Our target was the thiamine biosynthesis protein ThiS, from Bacillales.

Target sequence: MELIVNGQKQELEARTIEEVVIHFGLEDRPVVVEADGVVLTKEQWVAAEVRPMMKIELVHFVGGG

Starting nanobody, numbered sequentially along the chain: DVQLVESGGGLVQPGGSLRLSCAASGFNFIVLGMGWFRQAPGKEREFIGAIIFIDDITYYAVSEKGRFTISRDNSKNTLYLQMNSLRPEDTAVYYCAARVLLLPPDGTRTIEIYWGQGTLVTVSS

Structure prediction before any mutation:
């Protein structure tokens, strides 16, 4: 499935926002997820289904910034 | 826009405690999360921990478990760092950072990072 993550096209196999977060190694790090303009709590990730070309922002503190 | 101001730094003896504060102020913004970093002389900036504000989940760097506690005031975009059992190696400039959603009147929405000026903590006899 093709997604837009932090402004870049990504080809990955994920059904939920939680699976996207895991793919990027952020499940245990301070991260805020915004999906198609909606900020999600961590509890919401497991049930939030991704769609083709969904815009996902992974907002985190680790790694430079 | 948004400004972060740290306070509470100073000179403390080994074994002592300090509580640092960081207040976010400004207009037309929502704080998404806040965190603490520190930089000792000659070393790279080190992550200490952060709170994600939407779900109030706290994260700590592996290296700082047990002596430091991060908390916040829910009513005032203010982050705290309680530091106990301080050691000379804790001497550093401590920085607050925030990930912020900016909501200016023109309707644009951006997510930015803001840093405080830093507050010096010196742990020495």

All the structures and binding outcomes you will meet here were computed, and none was measured.

## Candidate 1: I111R

We began in the nanobody's CDR3 with I111R, replacing an isoleucine that rested against target V59. Predicted binding was improved, and this became the template, the design on which further changes were made. The arginine kept the V59 contact, packed against target E57 and formed a salt bridge with target E34. Its long stem and positive tip probably suited a hydrophobic spot bordered by acids.

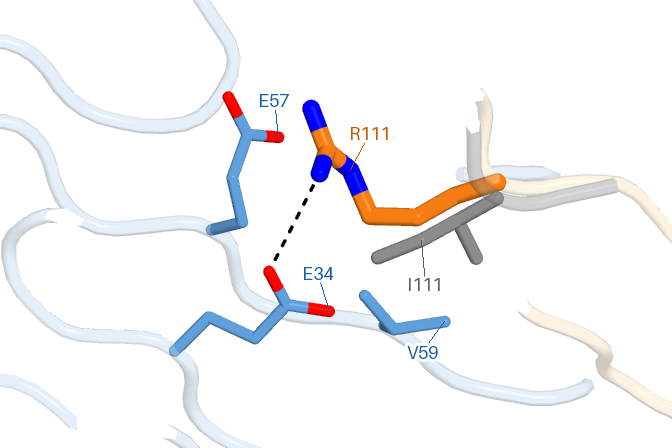
I111R, with the old side chain in gray, the new one in orange, and target E34, E57 and V59 in blue. Only one of the repeated predictions is pictured each time, with dashes for its possible hydrogen bonds; only those that persist from model to model count as bonds in the text.

## Candidate 2: I52Y

Over in CDR2, I52Y put an aromatic ring where isoleucine lay against target P30, V31 and V32. Predicted affinity fell sharply, so I52 stayed. The model could not place this nanobody with confidence, perhaps because tyrosine was too bulky for such a close fit.

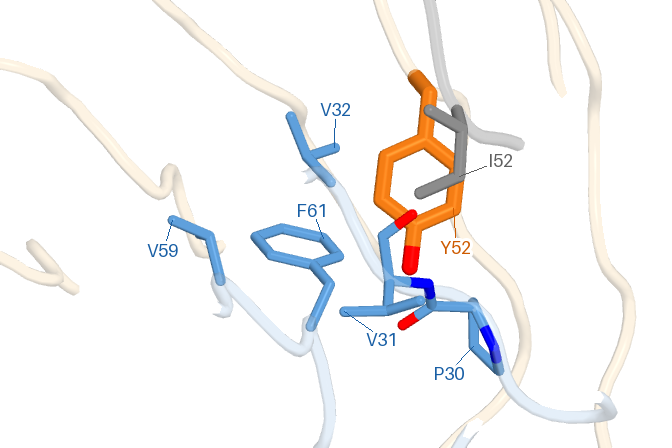
I52Y beside target P30, V31, V32, V59 and F61.

## Candidate 3: D55E

What about adding a single methylene? D55E lengthened a CDR2 aspartate that touched target T41 and hydrogen-bonded to the backbone of target K42. The predicted effect was strongly negative, and the change was dropped. No reliable pose emerged. Since the charge was preserved, the likely problem was reach: a hydrogen bond to backbone allows little freedom in distance or angle.

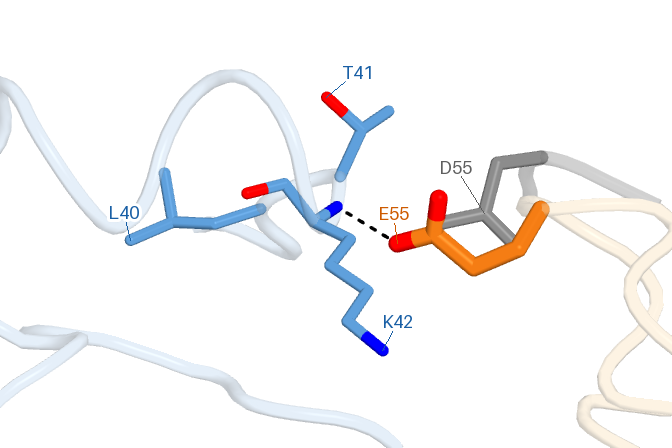
D55E with target L40, T41 and K42.

## Candidate 4: M34E

M34E introduced an acid in CDR1, where methionine only grazed target F61. Predicted binding was reduced, and the template kept M34. The glutamate grazed F61 too, so the contacts did not explain the loss. This position usually points into a nanobody's core, where a charge could be costly.

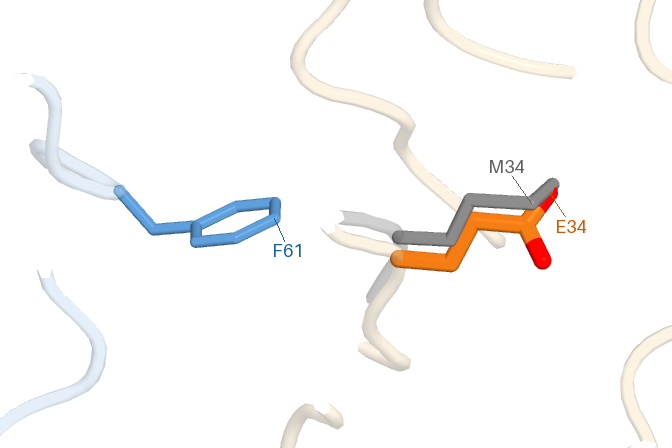
The binder's M34E change near target F61.

## Candidate 5: Y59L

Y59L replaced the CDR2 tyrosine lying along the target loop of D28, R29 and P30. By the model, this candidate was far less likely to bind, and it was set aside. Its placement on the target was uncertain. Leucine is hydrophobic, but may have lacked the broad, flat face needed to cover that loop.

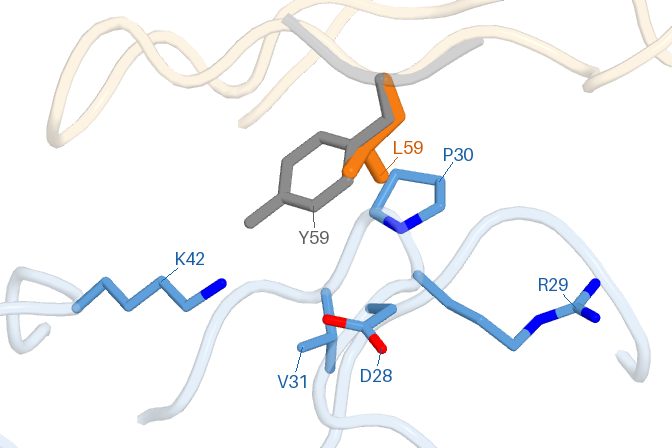
Y59L laid onto the template's pose, with target D28, R29, P30, V31 and K42.

## Candidate 6: Y59N

Y59N exchanged that same tyrosine, against target D28 through P30, for a small polar amide. Predicted affinity dropped steeply, and Y59 remained. Here too the model found no dependable pose, suggesting that hydrogen-bonding ability could not stand in for the ring.

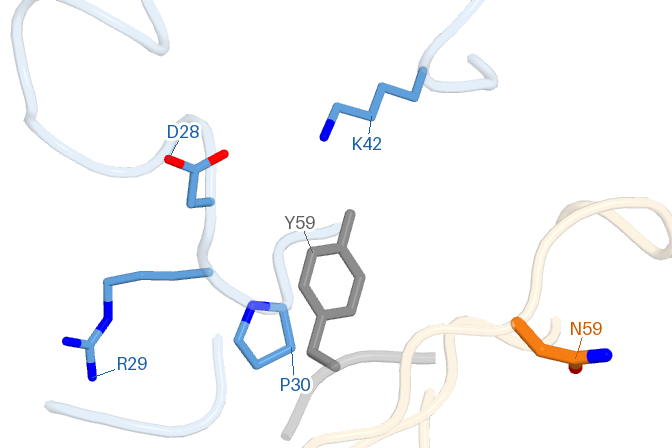
Y59N overlaid on the template's pose, beside target D28, R29, P30 and K42.

## Candidate 7: D55T

With D55T we returned to the aspartate that met target T41 and the K42 backbone. The change was predicted to be highly deleterious and was discarded. It gave no trustworthy pose. Taken with the glutamate result, this suggested that the site needed both a carboxylate and aspartate's short reach.

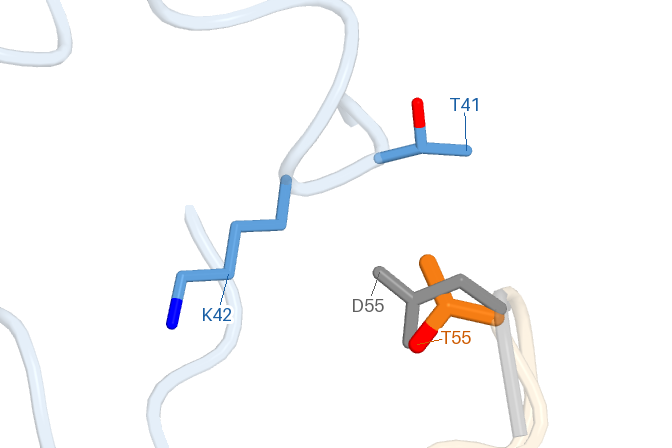
D55T placed on the template's pose, with target T41 and K42.

## Candidate 8: L32V

L32V shortened the CDR1 leucine that leaned on target V32, a strand residue. Predicted binding was greatly reduced, so the leucine stayed. The modelled complex was too uncertain to read contacts from. Valine branches closer to the backbone and may simply have fallen short of the target surface.

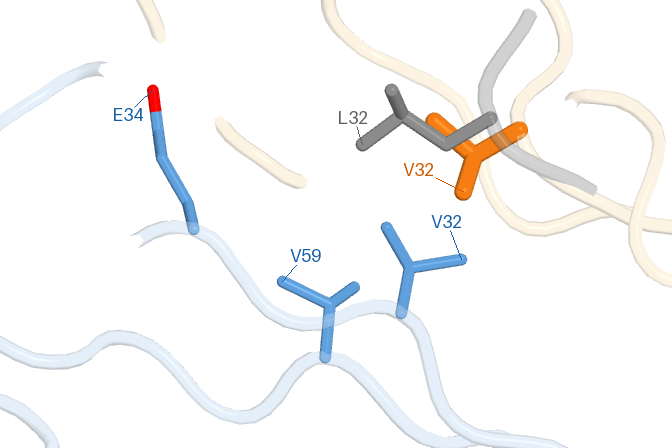
The binder's L32V change facing target V32, E34 and V59.

## Candidate 9: I54M

In CDR2, I54M swapped a branched side chain, resting on target V39 and T41, for a longer, flexible one. The predicted effect was negative, and the template stood. Methionine touched the same residues, but nearby binder I52 lost contact with target V31. The different shape may have disturbed how the loop sat.

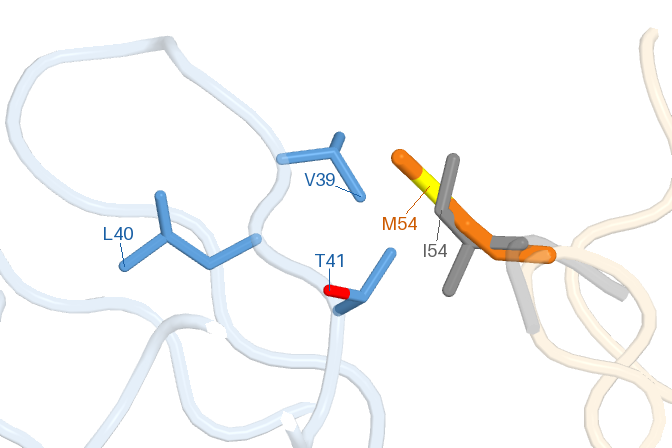
I54M against target V39, L40 and T41.

## Candidate 10: L101K

L101K changed a CDR3 leucine that had no consistent contact with the target. Predicted affinity rose, and L101K joined I111R in the template. The lysine formed a salt bridge with target E34, already the partner of binder R111. The gain plausibly came from giving an idle position a charge that complemented its neighbor across the interface.

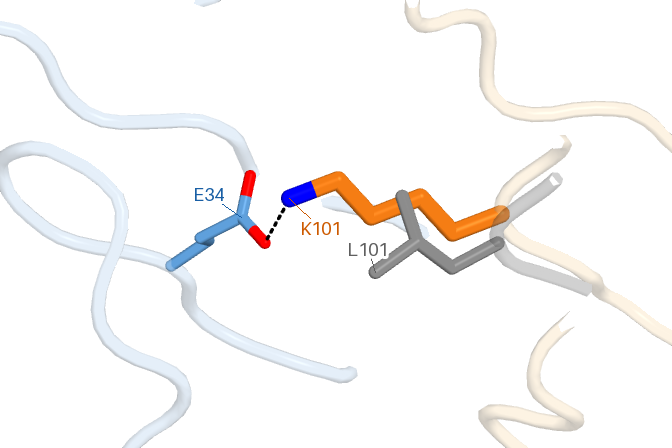
L101K next to target E34.

## Candidate 11: G35L

G35L added a side chain at a CDR1 glycine that only brushed target F61. The model made this candidate much less likely to bind, and it went no further. Leucine did pack against F61, but binder A50 lost its own contact with that ring, and binder F47 came away from target P30. The added bulk probably wedged the surfaces apart. Notice that gaining a contact can cost you existing ones.

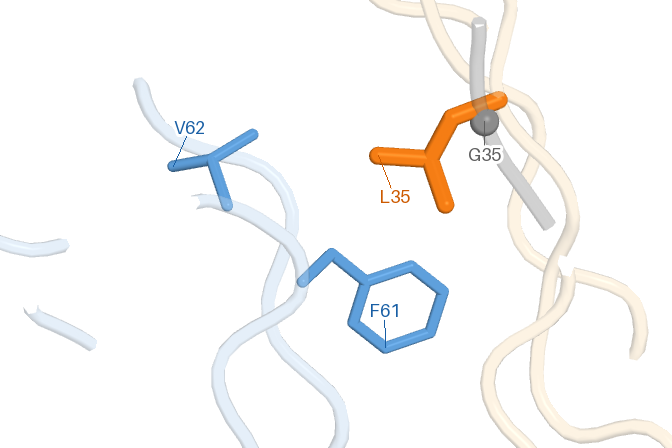
G35L with target F61 and V62.

## Candidate 12: R111S

R111S removed the CDR3 arginine that paired with target E34 and lay against target E57 and V59. Predicted binding was reduced, and R111 was retained. Serine made only glancing contact with V59. Even with binder K101 available to E34, the arginine's charge and reach apparently still mattered.

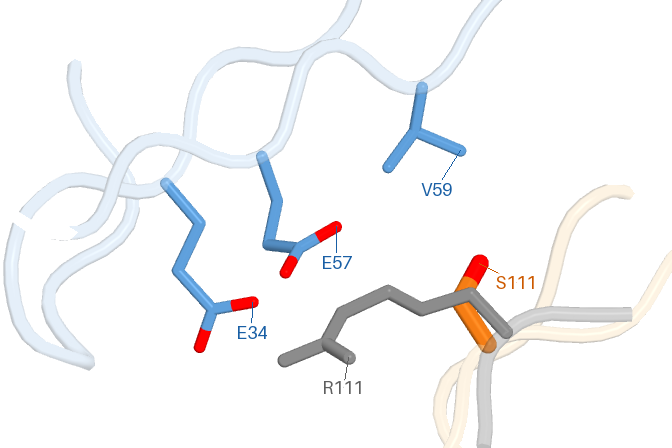
R111S opposite target E34, E57 and V59.

## Candidate 13: I52V

I52V trimmed a carbon from the CDR2 isoleucine, which in this template touched target P30 and V32. Predicted binding was essentially unchanged, and the template kept I52. Valine preserved those contacts. So the site seemed to accept a slightly smaller branched residue, although it had not accommodated tyrosine.

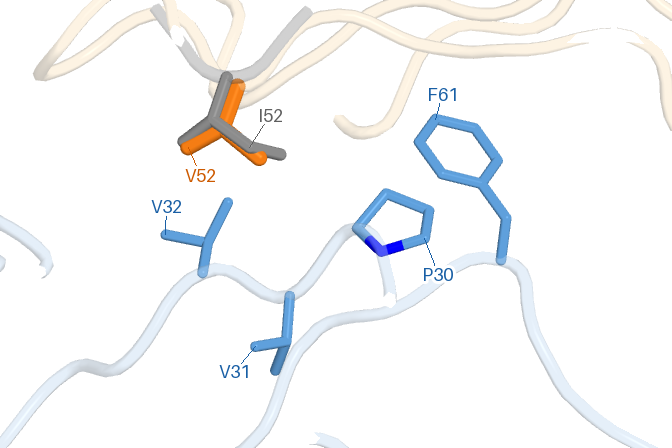
I52V among target P30, V31, V32 and F61.

## Candidate 14: Y59D

Y59D put an acid in place of the CDR2 tyrosine covering target D28, R29 and P30. The predicted effect was severely negative, and the change was not kept. You might have expected pairing with R29, but no convincing pose appeared. Leucine, asparagine and aspartate all lack the aromatic ring, whose loss was the simplest shared explanation.

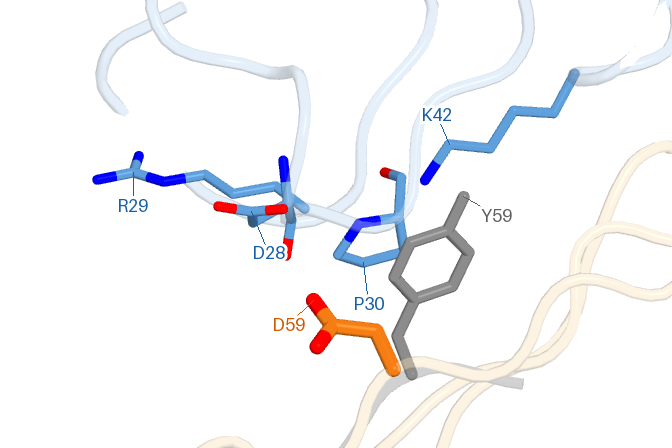
Y59D superimposed on the template's pose, with target D28, R29, P30 and K42.

## Candidate 15: L32A

L32A cut the CDR1 leucine, by now touching target V32 and V59, down to a methyl group. Predicted affinity fell a long way, leaving the template as it was. The model did not settle on a binding arrangement. As with valine, a shorter side chain probably left a gap over the target's hydrophobic strands.

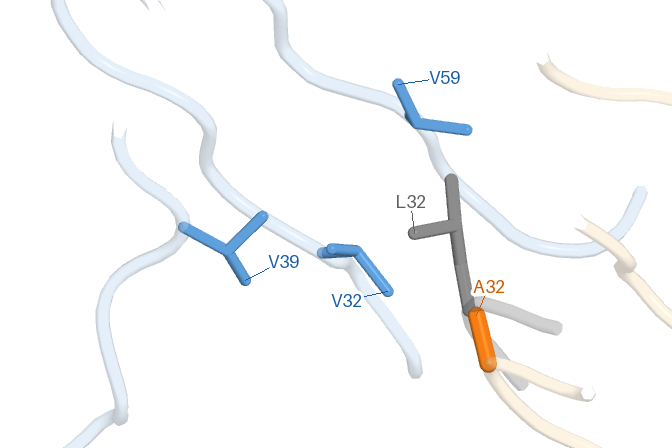
L32A near target V32, V39 and V59.

## Candidate 16: I57Y

I57Y enlarged the CDR2 residue lying against K42, in a target helix. This was predicted to be deleterious, so I57 remained. Yet tyrosine kept the packing and added a hydrogen bond to K42. Binder F37 also reached target V62, and binder Y59 hydrogen-bonded to the backbone of target R29. These richer contacts did not account for the outcome.

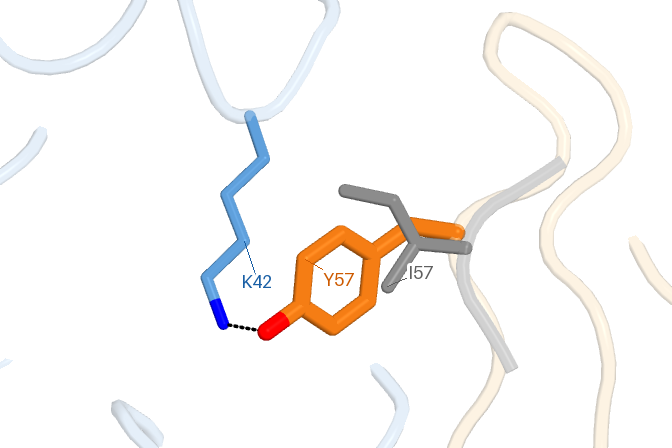
I57Y alongside target K42.

## Candidate 17: R99I

R99I replaced a CDR3 arginine that packed against target V59 and F61 and hydrogen-bonded to the backbone of target H60. By the model, the candidate was more likely to bind, and it became the template. Isoleucine gave up the hydrogen bond, kept V59 and F61, and reached target V32. Elsewhere, binder I54 gained target L40, while binder A50 lost F61. A nonpolar side chain likely suited this greasy patch better than a charged one that is costly to take out of water.

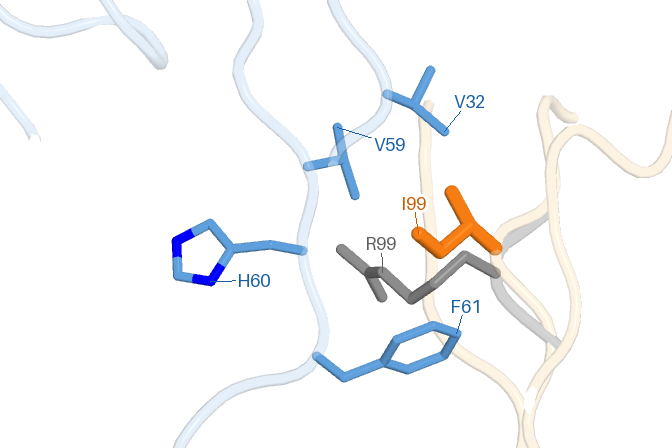
R99I with target V32, V59, H60 and F61.

## Candidate 18: I54V

I54V shortened the CDR2 isoleucine that now spanned target V39, L40 and T41. The change was predicted to be roughly neutral and was not adopted. Valine held V39 and T41 but let go of L40, so that contact seemed dispensable. Set beside methionine, this hinted that a compact, branched shape was what counted.

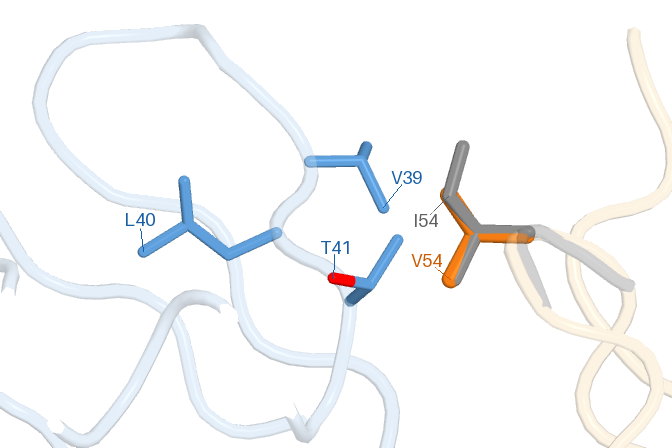
I54V beside target V39, L40 and T41.

## Candidate 19: A98P

A98P placed proline at the base of CDR3, where alanine scarcely met target F61. Predicted binding was sharply reduced, and A98 stayed. Proline hardly touched F61 either, but the nanobody shifted on the target. Binder L32 gained target V59, and binder F47 and A50 gained F61. Meanwhile, binder I52, I54 and A97 lost target V31, L40 and F61, respectively. Proline restricts the backbone and lacks an amide hydrogen, so it may have distorted the strand supporting the loop.

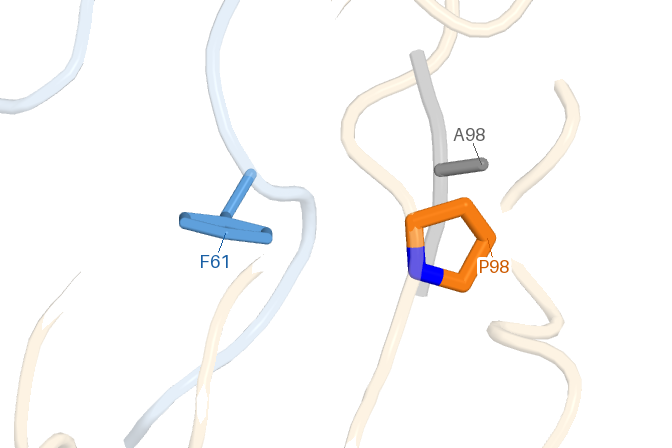
A98P near target F61.

## The resulting design

The best design overall was candidate 17, carrying R99I, L101K and I111R. Its predicted binding was greatly improved over the start, and its interface was modelled with confidence.

Final sequence: DVQLVESGGGLVQPGGSLRLSCAASGFNFIVLGMGWFRQAPGKEREFIGAIIFIDDITYYAVSEKGRFTISRDNSKNTLYLQMNSLRPEDTAVYYCAAIVKLLPPDGTRTREIYWGQGTLVTVSS

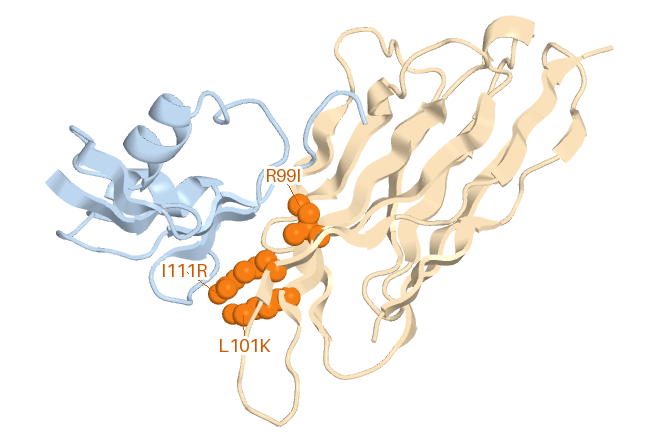
The whole final complex, with the target in pale blue, the binder in pale orange and the side chains changed from the start as orange spheres.

So what did this target want from a binder? The predictions favored hydrophobic cover for target V32, V59 and F61, supplied by binder I99 and a full-length leucine at 32, with binder F37, A97 and I113 also meeting F61. Beside that patch, they favored long, positive side chains, binder K101 and R111, paired with target E34.

In the binder's CDR2, they favored an aromatic tyrosine at 59 against target D28 through P30, and aspartate at 55 for the target K42 backbone. Either isoleucine or valine served at 52 and 54, and isoleucine was preferred to tyrosine at 57.

What they disfavored in the binder was extra bulk at 35 or 52, methionine at 54, an acid at 34, proline at 98, shortening L32, and replacing D55 or Y59, where even a conservative swap such as D55E carried a large predicted cost.